Target, a YceI-like domain protein from Corynebacterium: MALQSGNYVLDAQHSTVGFTVRHAMITKVHGQFTEFESVINFDVDKPENSTAKATIQANSINTNNEERDNHLRSKDFFGTDENPTFEFVSTAIELQSEEKATVTGDLTINGITKPVTLDVDIFGSAEDPWGQTRVGFEAATKIDRTDFGIDYNAPIKTGGLLLGNEISLQIDGSAVKQ

Starting minibinder: SAADYLIRLLVEMAFEAFVRRFLRESDDDDGEDDEERRRRRRRRRKFIEIMRRYFRDRVEYFARELERAQQ

The predicted pose of the binder on its target:
């Protein structure tokens, strides 16, 4: 079915907000944020009038390692007590095709706001037997954590950086038309 | 229970009907080259998997609604 104009809400129960970062220049560490929300207003006739906003609860970070997660919540990293959310507000949306979009917006992490561009793949749109229209998608970008003032890095004993600065962000999921 | 079995059966039938309809509606672009066709198939598989997970969770939803209605 073709994409439809309307207000969409991200289905947090069937979506993930994930990230990866390189550890010791070799291994990728994977994590996710388990608490988030997003709303999208989409205009099929004038996609450039569309908007997207997202809020992520920073303390919901989960790398399947409790000690690491506590450290990531600390002032060394996200400082989640002082900066409880990551905020995204779109500034430009371009629909290249029914399968691809580019979403540019202002991402705020650690109180610092920087422009980012998300590459969005749209997998499809359909009405379910219960009358809800659902759009499946994934969105991806890469950011440099030091742009957001997150520059903690313990050297390994042989003289290399412990964590890379580039963070790959990926959102997989679906949005439900309201 | 028999009610749980019936709910699962009905949702599975609805999912299969949904997939058949979705694939039928997606097949009408005959002008694609081989790479575009492969990418389209991959996107369709990804969407079907999203919907499979969603339908699976609807079984749990209907089971809870049935219990609520019986109280």
């Amino acid at each position: 079915m073709a994409l439809q104009s309307g207000n969409y809400v991200l289905d947090a129960q069937h979506s993930t907000v994930g990230f990866t970062v390189r550890h010791a220049m070799i291994t990728k560490v994977h994590g996710q944020f388990t608490e988030f929300e997003s709303v999208i207003n989409f205009d099929v006739d004038k996609p450039e009038n569309s908007t997207a906003k997202a809020t992520i609860q920073a303390n919901s970070i989960n790398t399947n390692n409790e000690e690491r997660d506590n450290h990531l919540r600390s002032k060394d990293f996200f400082g989640t007590d002082e900066n409880p959310t990551f905020e995204f507000v779109s500034t430009a949306i371009e629909l290249q095709s029914e399968e691809k979009a580019t979403v540019t917006g202002d991402l705020t992490i650690n109180g610092i706001t920087k422009p980012v561009t998300l590459d969005v793949d749209i997998f499809g749109s359909a009405e379910d037997p219960w009358g809800q229209t659902r759009v499946g998608f994934e969105a991806a970008t890469k950011i440099d954590r030091t742009d957001f003032g997150i520059d903690y890095n313990a050297p390994i004993k042989t003289g290399g950086l412990l964590l890379g600065n580039e963070i790959s962000l990926q959102i997989d999921g679906s949005a439900v038309k309201q | 229970s028999a009610a749980d079995y019936l709910i699962r059966l009905l949702v599975e039938m609805a999912f299969e009907a949904f997939v058949r309809r979705f694939l039928r509606e997606s097949d009408d672009d005959d002008g694609e080259d081989d790479e575009e066709r492969r990418r389209r198939r991959r996107r369709r598989r990804k969407f079907i998997e999203i919907m499979r997970r969603y339908f699976r969770d609807r079984v749990e939803y209907f089971a809870r609604e049935l219990e609520r209605a019986q109280q």

All structures and binding effects described here are computed, not measured.

## Mutant 1

Q: In the starting design, our first reference, Glu25 grazes target Met1, Ile50 rests on target Gly136, and Phe55 lies against target Pro129 and Trp130. Does p.Glu25His/p.Ile50Phe/p.Phe55Val compromise predicted binding?

A: Yes, severely. His25 makes no lasting contact, Val55 keeps the old partners, and Phe50 spreads over target Arg134, Val135, Gly136 and Ser174. Binder Phe47 loses target Gly136, so the new ring may crowd its neighbour.

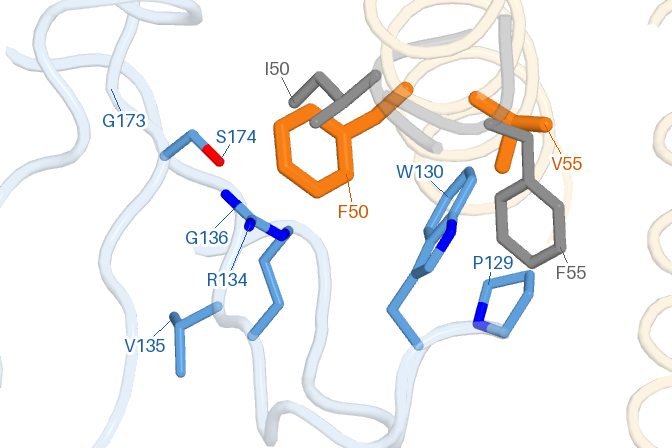
Mutations p.Ile50Phe/p.Phe55Val, with old side chains gray, new ones orange, and target residues, including Trp130 and Gly136, blue. Dashes in these pictures mark polar contacts in a single prediction; the description keeps to bonds found in a majority of the models.

## Mutant 2

Q: Binder Glu25 brushes target Met1, Arg43 meets target Glu99 and Phe123, and Arg58 leans on target Trp130. Is predicted binding lower or higher after p.Glu25Phe/p.Arg43Leu/p.Arg58Asn?

A: Much lower. The binder cannot be placed reliably, so its new contacts are unknown. Shortening both arginines may remove support at two separate patches.

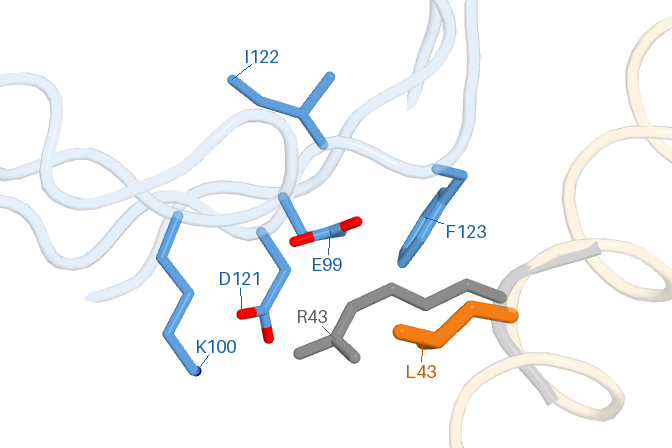
Mutation p.Arg43Leu, overlaid on the reference pose, near target Glu99 and Phe123.

## Mutant 3

Q: Binder Arg53 only skims target His14, while Arg58 contacts target Trp130. Is p.Arg53Ala/p.Arg58Tyr likely to gain or lose affinity?

A: Likely to lose affinity. Both new residues keep the old contacts, but binder Tyr54 trades its hydrogen bonds with target Asp128 and Gln132 for one with Arg134. The cost may therefore be indirect.

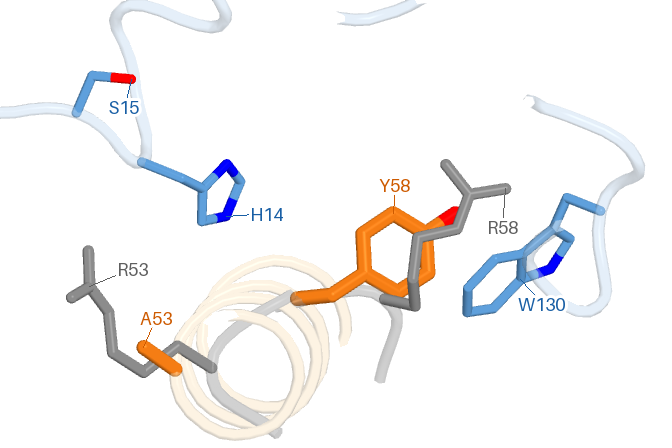
Mutations p.Arg53Ala/p.Arg58Tyr beside target His14, Ser15 and Trp130.

## Mutant 4

Q: Binder Ile50 covers target Gly136, and Phe62 touches target Trp130. Would you expect p.Ile50Val/p.Phe62Asp to be a gain or a loss for binding?

A: A predicted loss. Val50 merely grazes target Ser174, and Asp62 has no stable partner. A small, charged side chain is probably a poor substitute for a ring against tryptophan, though the valine may contribute.

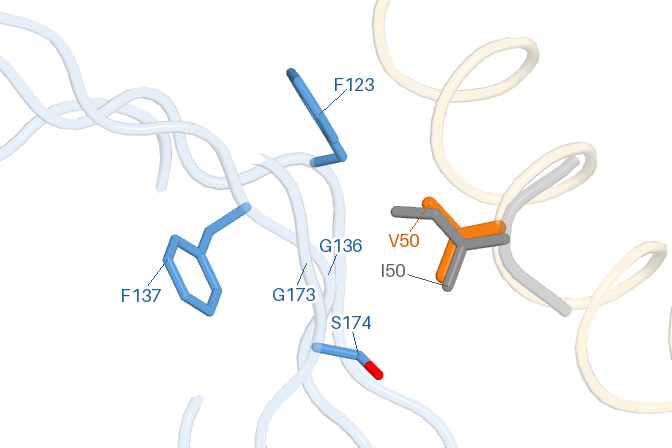
Mutation p.Ile50Val near target Phe123, Gly136 and Ser174.

## Mutant 5

Q: Binder Phe47 lies across target Phe123 to Ala126, Val135 and Gly136. Binder Tyr54 contacts target His14, Asp128, Trp130 and Arg134, and hydrogen-bonds to Asp128 and Gln132. After p.Phe47Asp/p.Tyr54Asp, is the binder predicted to bind more or less avidly?

A: Far less avidly, with no dependable model of the complex. Burying a carboxylate against the strands and setting another beside target Asp128 are both plausibly costly.

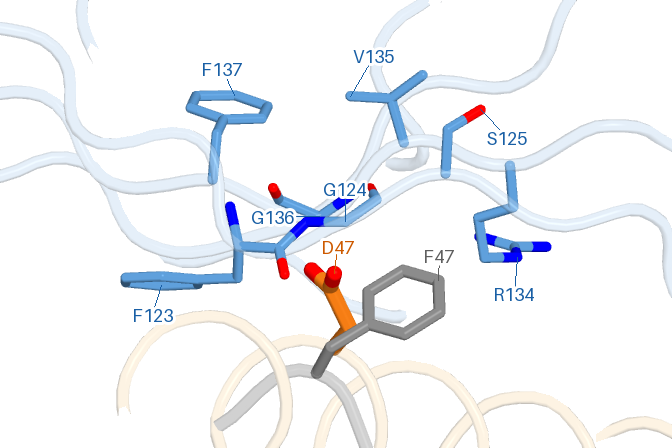
Mutation p.Phe47Asp, overlaid on the reference pose, facing target Phe123, Gly124 and Gly136.

## Mutant 6

Q: Binder Arg43 lies against target Glu99 and Phe123, and Ile50 against target Gly136. Does p.Arg43Tyr/p.Ile50Val compromise predicted binding?

A: No, it roughly matches the reference, which stays. Tyr43 keeps the old partners, adds target Asp121 and Ile122, and hydrogen-bonds to Asp121. Val50 still reaches target Gly136. Either both mutations are tolerated or their effects cancel.

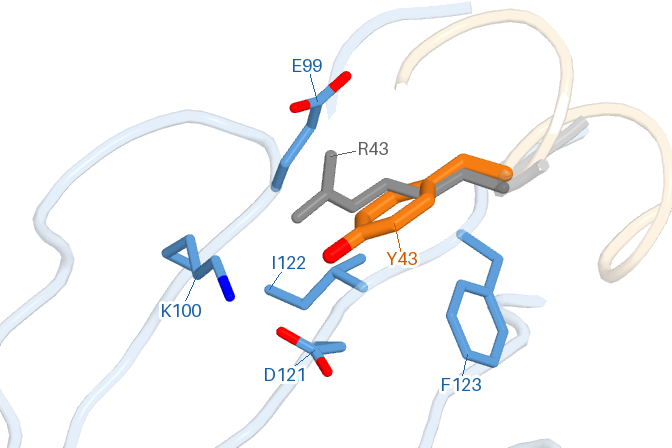
Mutation p.Arg43Tyr beside target Glu99, Asp121 and Phe123.

## Mutant 7

Q: Binder Phe18 touches target Ala126, Tyr54 hydrogen-bonds to target Asp128 and Gln132, and Arg58 rests on target Trp130. Is predicted binding lower or higher after p.Phe18Tyr/p.Tyr54Phe/p.Arg58Trp?

A: Much lower. Tyr18 bonds to the backbone of target Glu127, while Phe54 keeps its packing but lacks the hydrogen-bonding hydroxyl. Trp58 contacts target Trp130 as binder Phe55 and Phe62 lose it, suggesting that the bulky ring displaces them.

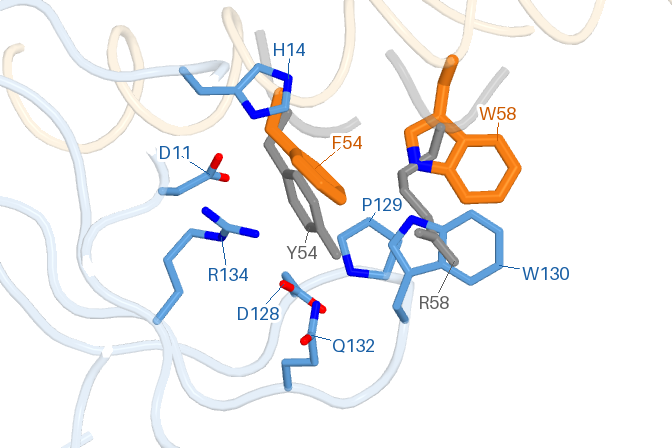
Mutations p.Tyr54Phe/p.Arg58Trp among target His14, Asp128, Trp130 and Gln132.

## Mutant 8

Q: Binder Arg43 contacts target Glu99 and Phe123, and Phe55 sits on target Pro129 and Trp130. Would you expect p.Arg43Asn/p.Phe55Tyr to be a gain or a loss for binding?

A: A predicted gain, and this mutant becomes the reference. Asn43 retains target Phe123, and Tyr55 both loop partners. Elsewhere, binder Val11 reaches target Trp130, Arg40 reaches target Glu99, and Glu25 bonds to the backbone of target Met1. Tyrosine may suit the loop by keeping a ring while adding a polar tip, but neither mutation is tested alone.

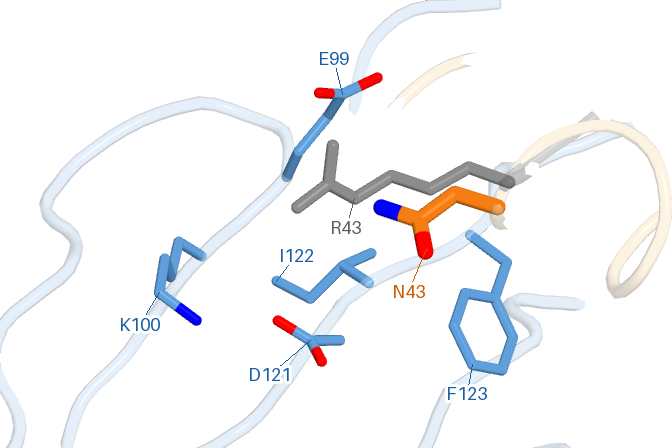
Mutation p.Arg43Asn near target Glu99 and Phe123.

## Mutant 9

Q: Binder Met51 lies along target Arg134, and Arg58 along target Trp130. After p.Met51Ala/p.Arg58Ile, is the binder predicted to bind more or less avidly?

A: Far less avidly. No trustworthy pose emerges. Alanine may leave a gap, and branched isoleucine may lack the reach to cover the tryptophan.

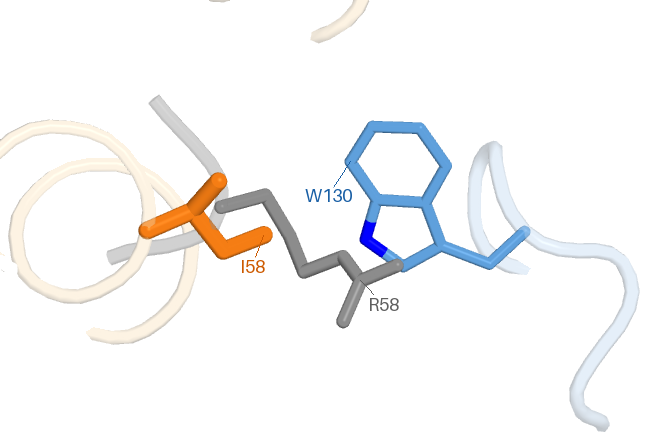
Mutation p.Arg58Ile beside target Trp130.

## Mutant 10

Q: Binder Ile50 now touches target Phe123 and Gly136. Binder Tyr54 bonds to target Asp128 and Gln132 and also contacts Trp130 and Arg134. Does p.Ile50Gln/p.Tyr54Val compromise predicted binding?

A: No, it is about level, and the reference stays. Gln50 keeps target Phe123 and bonds to the backbone of Gly173, while Val54 meets target His14, Pro129 and Arg134. The tyrosine's hydrogen bonds seem replaceable, at least in this pairing.

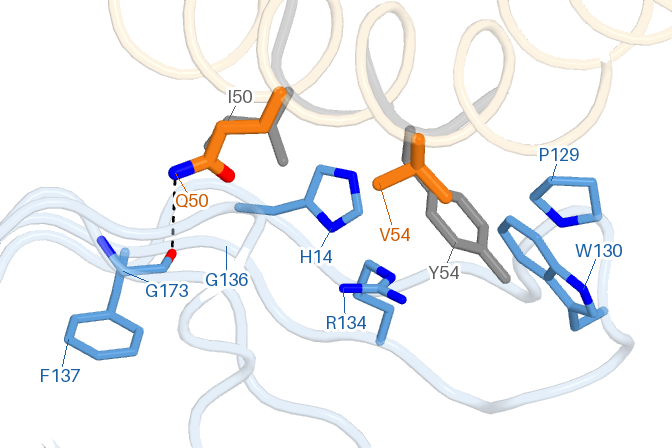
Mutations p.Ile50Gln/p.Tyr54Val among target His14, Pro129, Arg134 and Gly173.

## Mutant 11

Q: Binder Asn43 contacts target Phe123, and Arg53 hardly reaches target His14. Is predicted binding lower or higher after p.Asn43Ala/p.Arg53Tyr?

A: Neither; it is essentially the same, so the mutations are not kept. Ala43 still touches target Phe123. Tyr53 rests on target His14 and bonds to the backbone of Gln13, a reminder that added contacts need not improve a design.

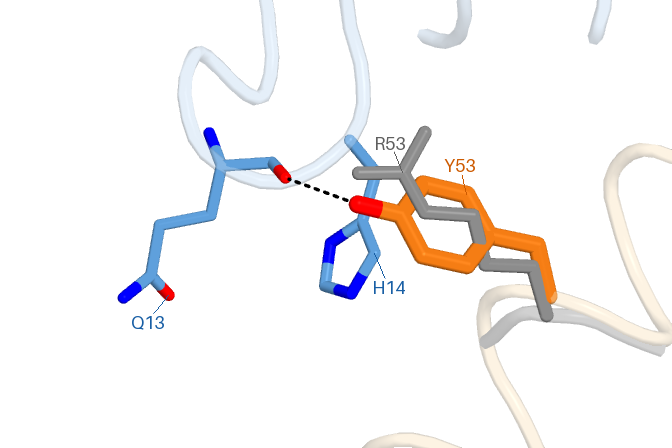
Mutation p.Arg53Tyr beside target Gln13 and His14.

## Mutant 12

Q: Binder Glu25 bonds to the backbone of target Met1, Lys46 touches target Phe123 and forms a salt bridge with Glu138, and Ile50 covers target Phe123 and Gly136. Is p.Glu25Phe/p.Lys46Ile/p.Ile50Asn likely to gain or lose affinity?

A: Likely to lose a great deal. Phe25 and Ile46 find no stable partners, and Asn50 only brushes target Asp172. Losing polar links and strand packing together probably explains the drop.

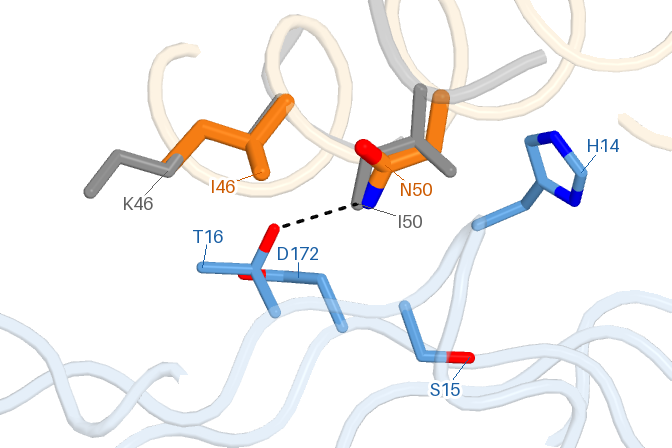
Mutations p.Lys46Ile/p.Ile50Asn, with the reference binder overlaid on the new pose, near target His14 and Asp172.

## Mutant 13

Q: Binder Met51 contacts target Arg134, Arg53 skims target His14, and Tyr54 engages target Asp128, Trp130, Gln132 and Arg134. Would you expect p.Met51Val/p.Arg53Trp/p.Tyr54Ser to be a gain or a loss for binding?

A: A large predicted loss, with no reliable placement of the binder. Shrinking both side chains that meet target Arg134 may leave that patch underfilled.

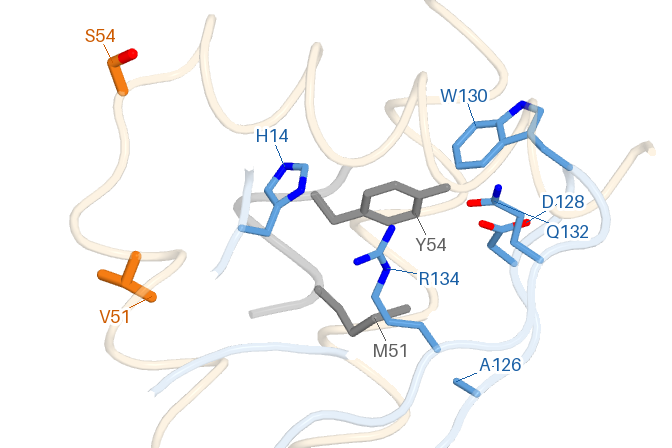
Mutations p.Met51Val/p.Tyr54Ser, overlaid on the reference pose, near target Asp128, Trp130 and Arg134.

## Mutant 14

Q: On the binder's first helix, Ala14 grazes target Pro129 and Phe18 rests on target Ala126. After p.Ala14Ile/p.Phe18His, is the binder predicted to bind more or less avidly?

A: Far less avidly. Ile14 presses against target Pro129, while His18 gives up target Ala126 for a backbone hydrogen bond with Glu127. That bond may not repay the lost nonpolar contact, or the larger isoleucine may disturb the fit.

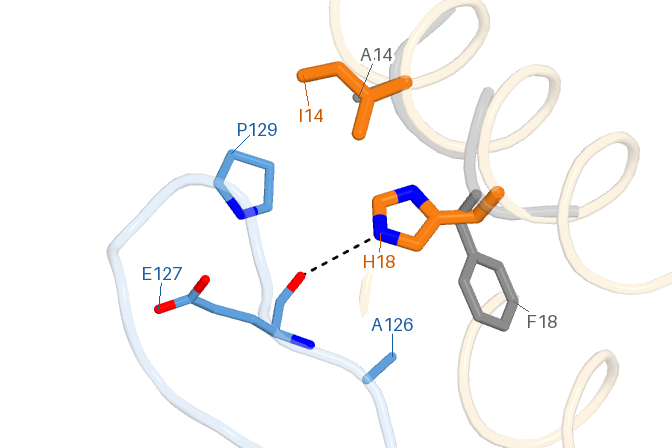
Mutations p.Ala14Ile/p.Phe18His beside target Ala126, Glu127 and Pro129.

## Mutant 15

Q: Binder Ala14 brushes target Pro129, Phe47 spans target Phe123 to Ala126 and Gly136, and Phe62 meets target Trp130. Does p.Ala14Phe/p.Phe47Pro/p.Phe62Tyr compromise predicted binding?

A: Yes, severely, and the bound arrangement is uncertain. Proline is a plausible cause, since it removes the ring from the strands and tends to break helices, but the other mutations may share the blame.

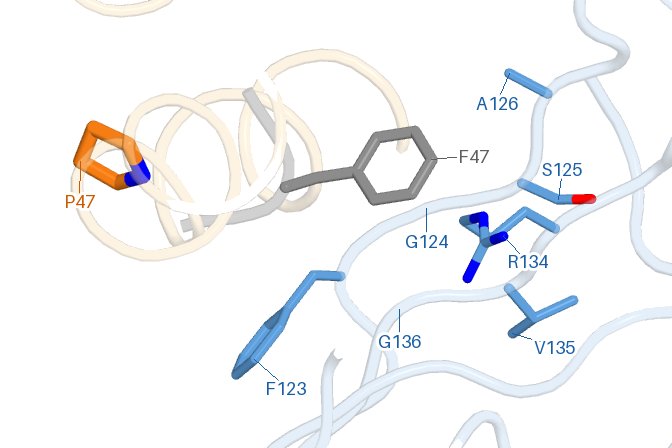
Mutation p.Phe47Pro, overlaid on the reference pose, facing target Phe123, Gly124 and Gly136.

## Mutant 16

Q: Binder Ser26 has no lasting target contact, Asn43 touches target Phe123, and Tyr54 bonds to target Asp128 and Gln132 while contacting Trp130 and Arg134. Is predicted binding lower or higher after p.Ser26Thr/p.Asn43Arg/p.Tyr54Ile?

A: Higher, and this mutant becomes the reference. Thr26 remains without a partner, the restored Arg43 regains target Glu99, and Ile54 nestles among target His14, Asp128, Pro129 and Arg134. Binder Met51, Arg58 and Tyr61 gain target Asp128, Pro129 and Trp130, respectively, although binder Lys46 loses its salt bridge. Compact isoleucine may let the helix settle against the loop, but its contribution is not isolated.

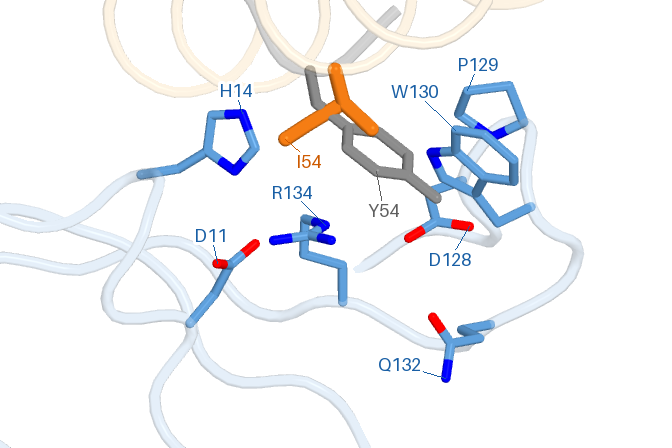
Mutation p.Tyr54Ile among target His14, Asp128, Pro129 and Arg134.

## Mutant 17

Q: Binder Lys46 touches target Phe123, Ile50 covers target Phe123 and Gly136, and Arg58 lies on target Pro129 and Trp130. Is p.Lys46Arg/p.Ile50Gln/p.Arg58Tyr likely to gain or lose affinity?

A: Likely neither; predicted affinity holds, and the reference stays. Arg46 forms salt bridges with target Glu138 and Asp172, Gln50 bonds to the backbone of target Gly173, and Tyr58 keeps both loop contacts. The new polar links may only repay the cost of shedding water.

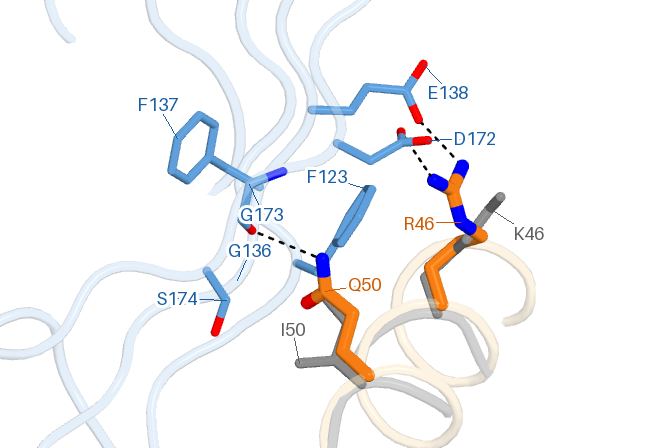
Mutations p.Lys46Arg/p.Ile50Gln near target Phe123, Glu138, Asp172 and Gly173.

## What the predictions favor

Mutant 16 is the best design overall and is predicted to bind far better than the start. Its net mutations are p.Ser26Thr/p.Tyr54Ile/p.Phe55Tyr.

Final sequence: SAADYLIRLLVEMAFEAFVRRFLRETDDDDGEDDEERRRRRRRRRKFIEIMRRIYRDRVEYFARELERAQQ

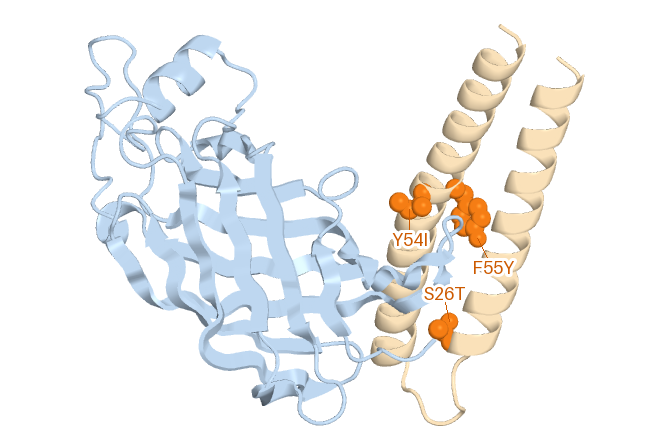
The final complex, with the target pale blue, the binder pale orange, and side chains that differ from the start as orange spheres.

The predictions favor a binder whose second helix covers both the target's strands around Phe123 and Gly136 and its loop at Pro129 and Trp130. Because every mutant combines mutations, preferences at single positions are inferences.

Over the strands, they favor aromatic Phe47 on the binder, where target glycines leave room for a ring, with nonpolar Phe18 supporting it from the first helix. Binder position 50 suits a medium side chain: isoleucine is retained, glutamine and sometimes valine are tolerated, and phenylalanine and asparagine appear only in large losses. Position 46 suits lysine or arginine, while 43 accepts varied side chains.

Around the loop, they favor binder Met51, a branched nonpolar residue at 54, a ring at 55, and arginine at 58, where tyrosine is tolerated in only one of two settings. In the final model, binder Asp57 also hydrogen-bonds to target His14, and binder Tyr61 helps cover target Trp130.

The predictions argue against aspartate or proline at binder position 47, more polar rings at 18, shorter side chains at 51, small polar residues at 54, and asparagine, isoleucine or tryptophan at 58. Extra hydrogen bonds and salt bridges bring no dependable predicted gain, so preserving the nonpolar fit comes first.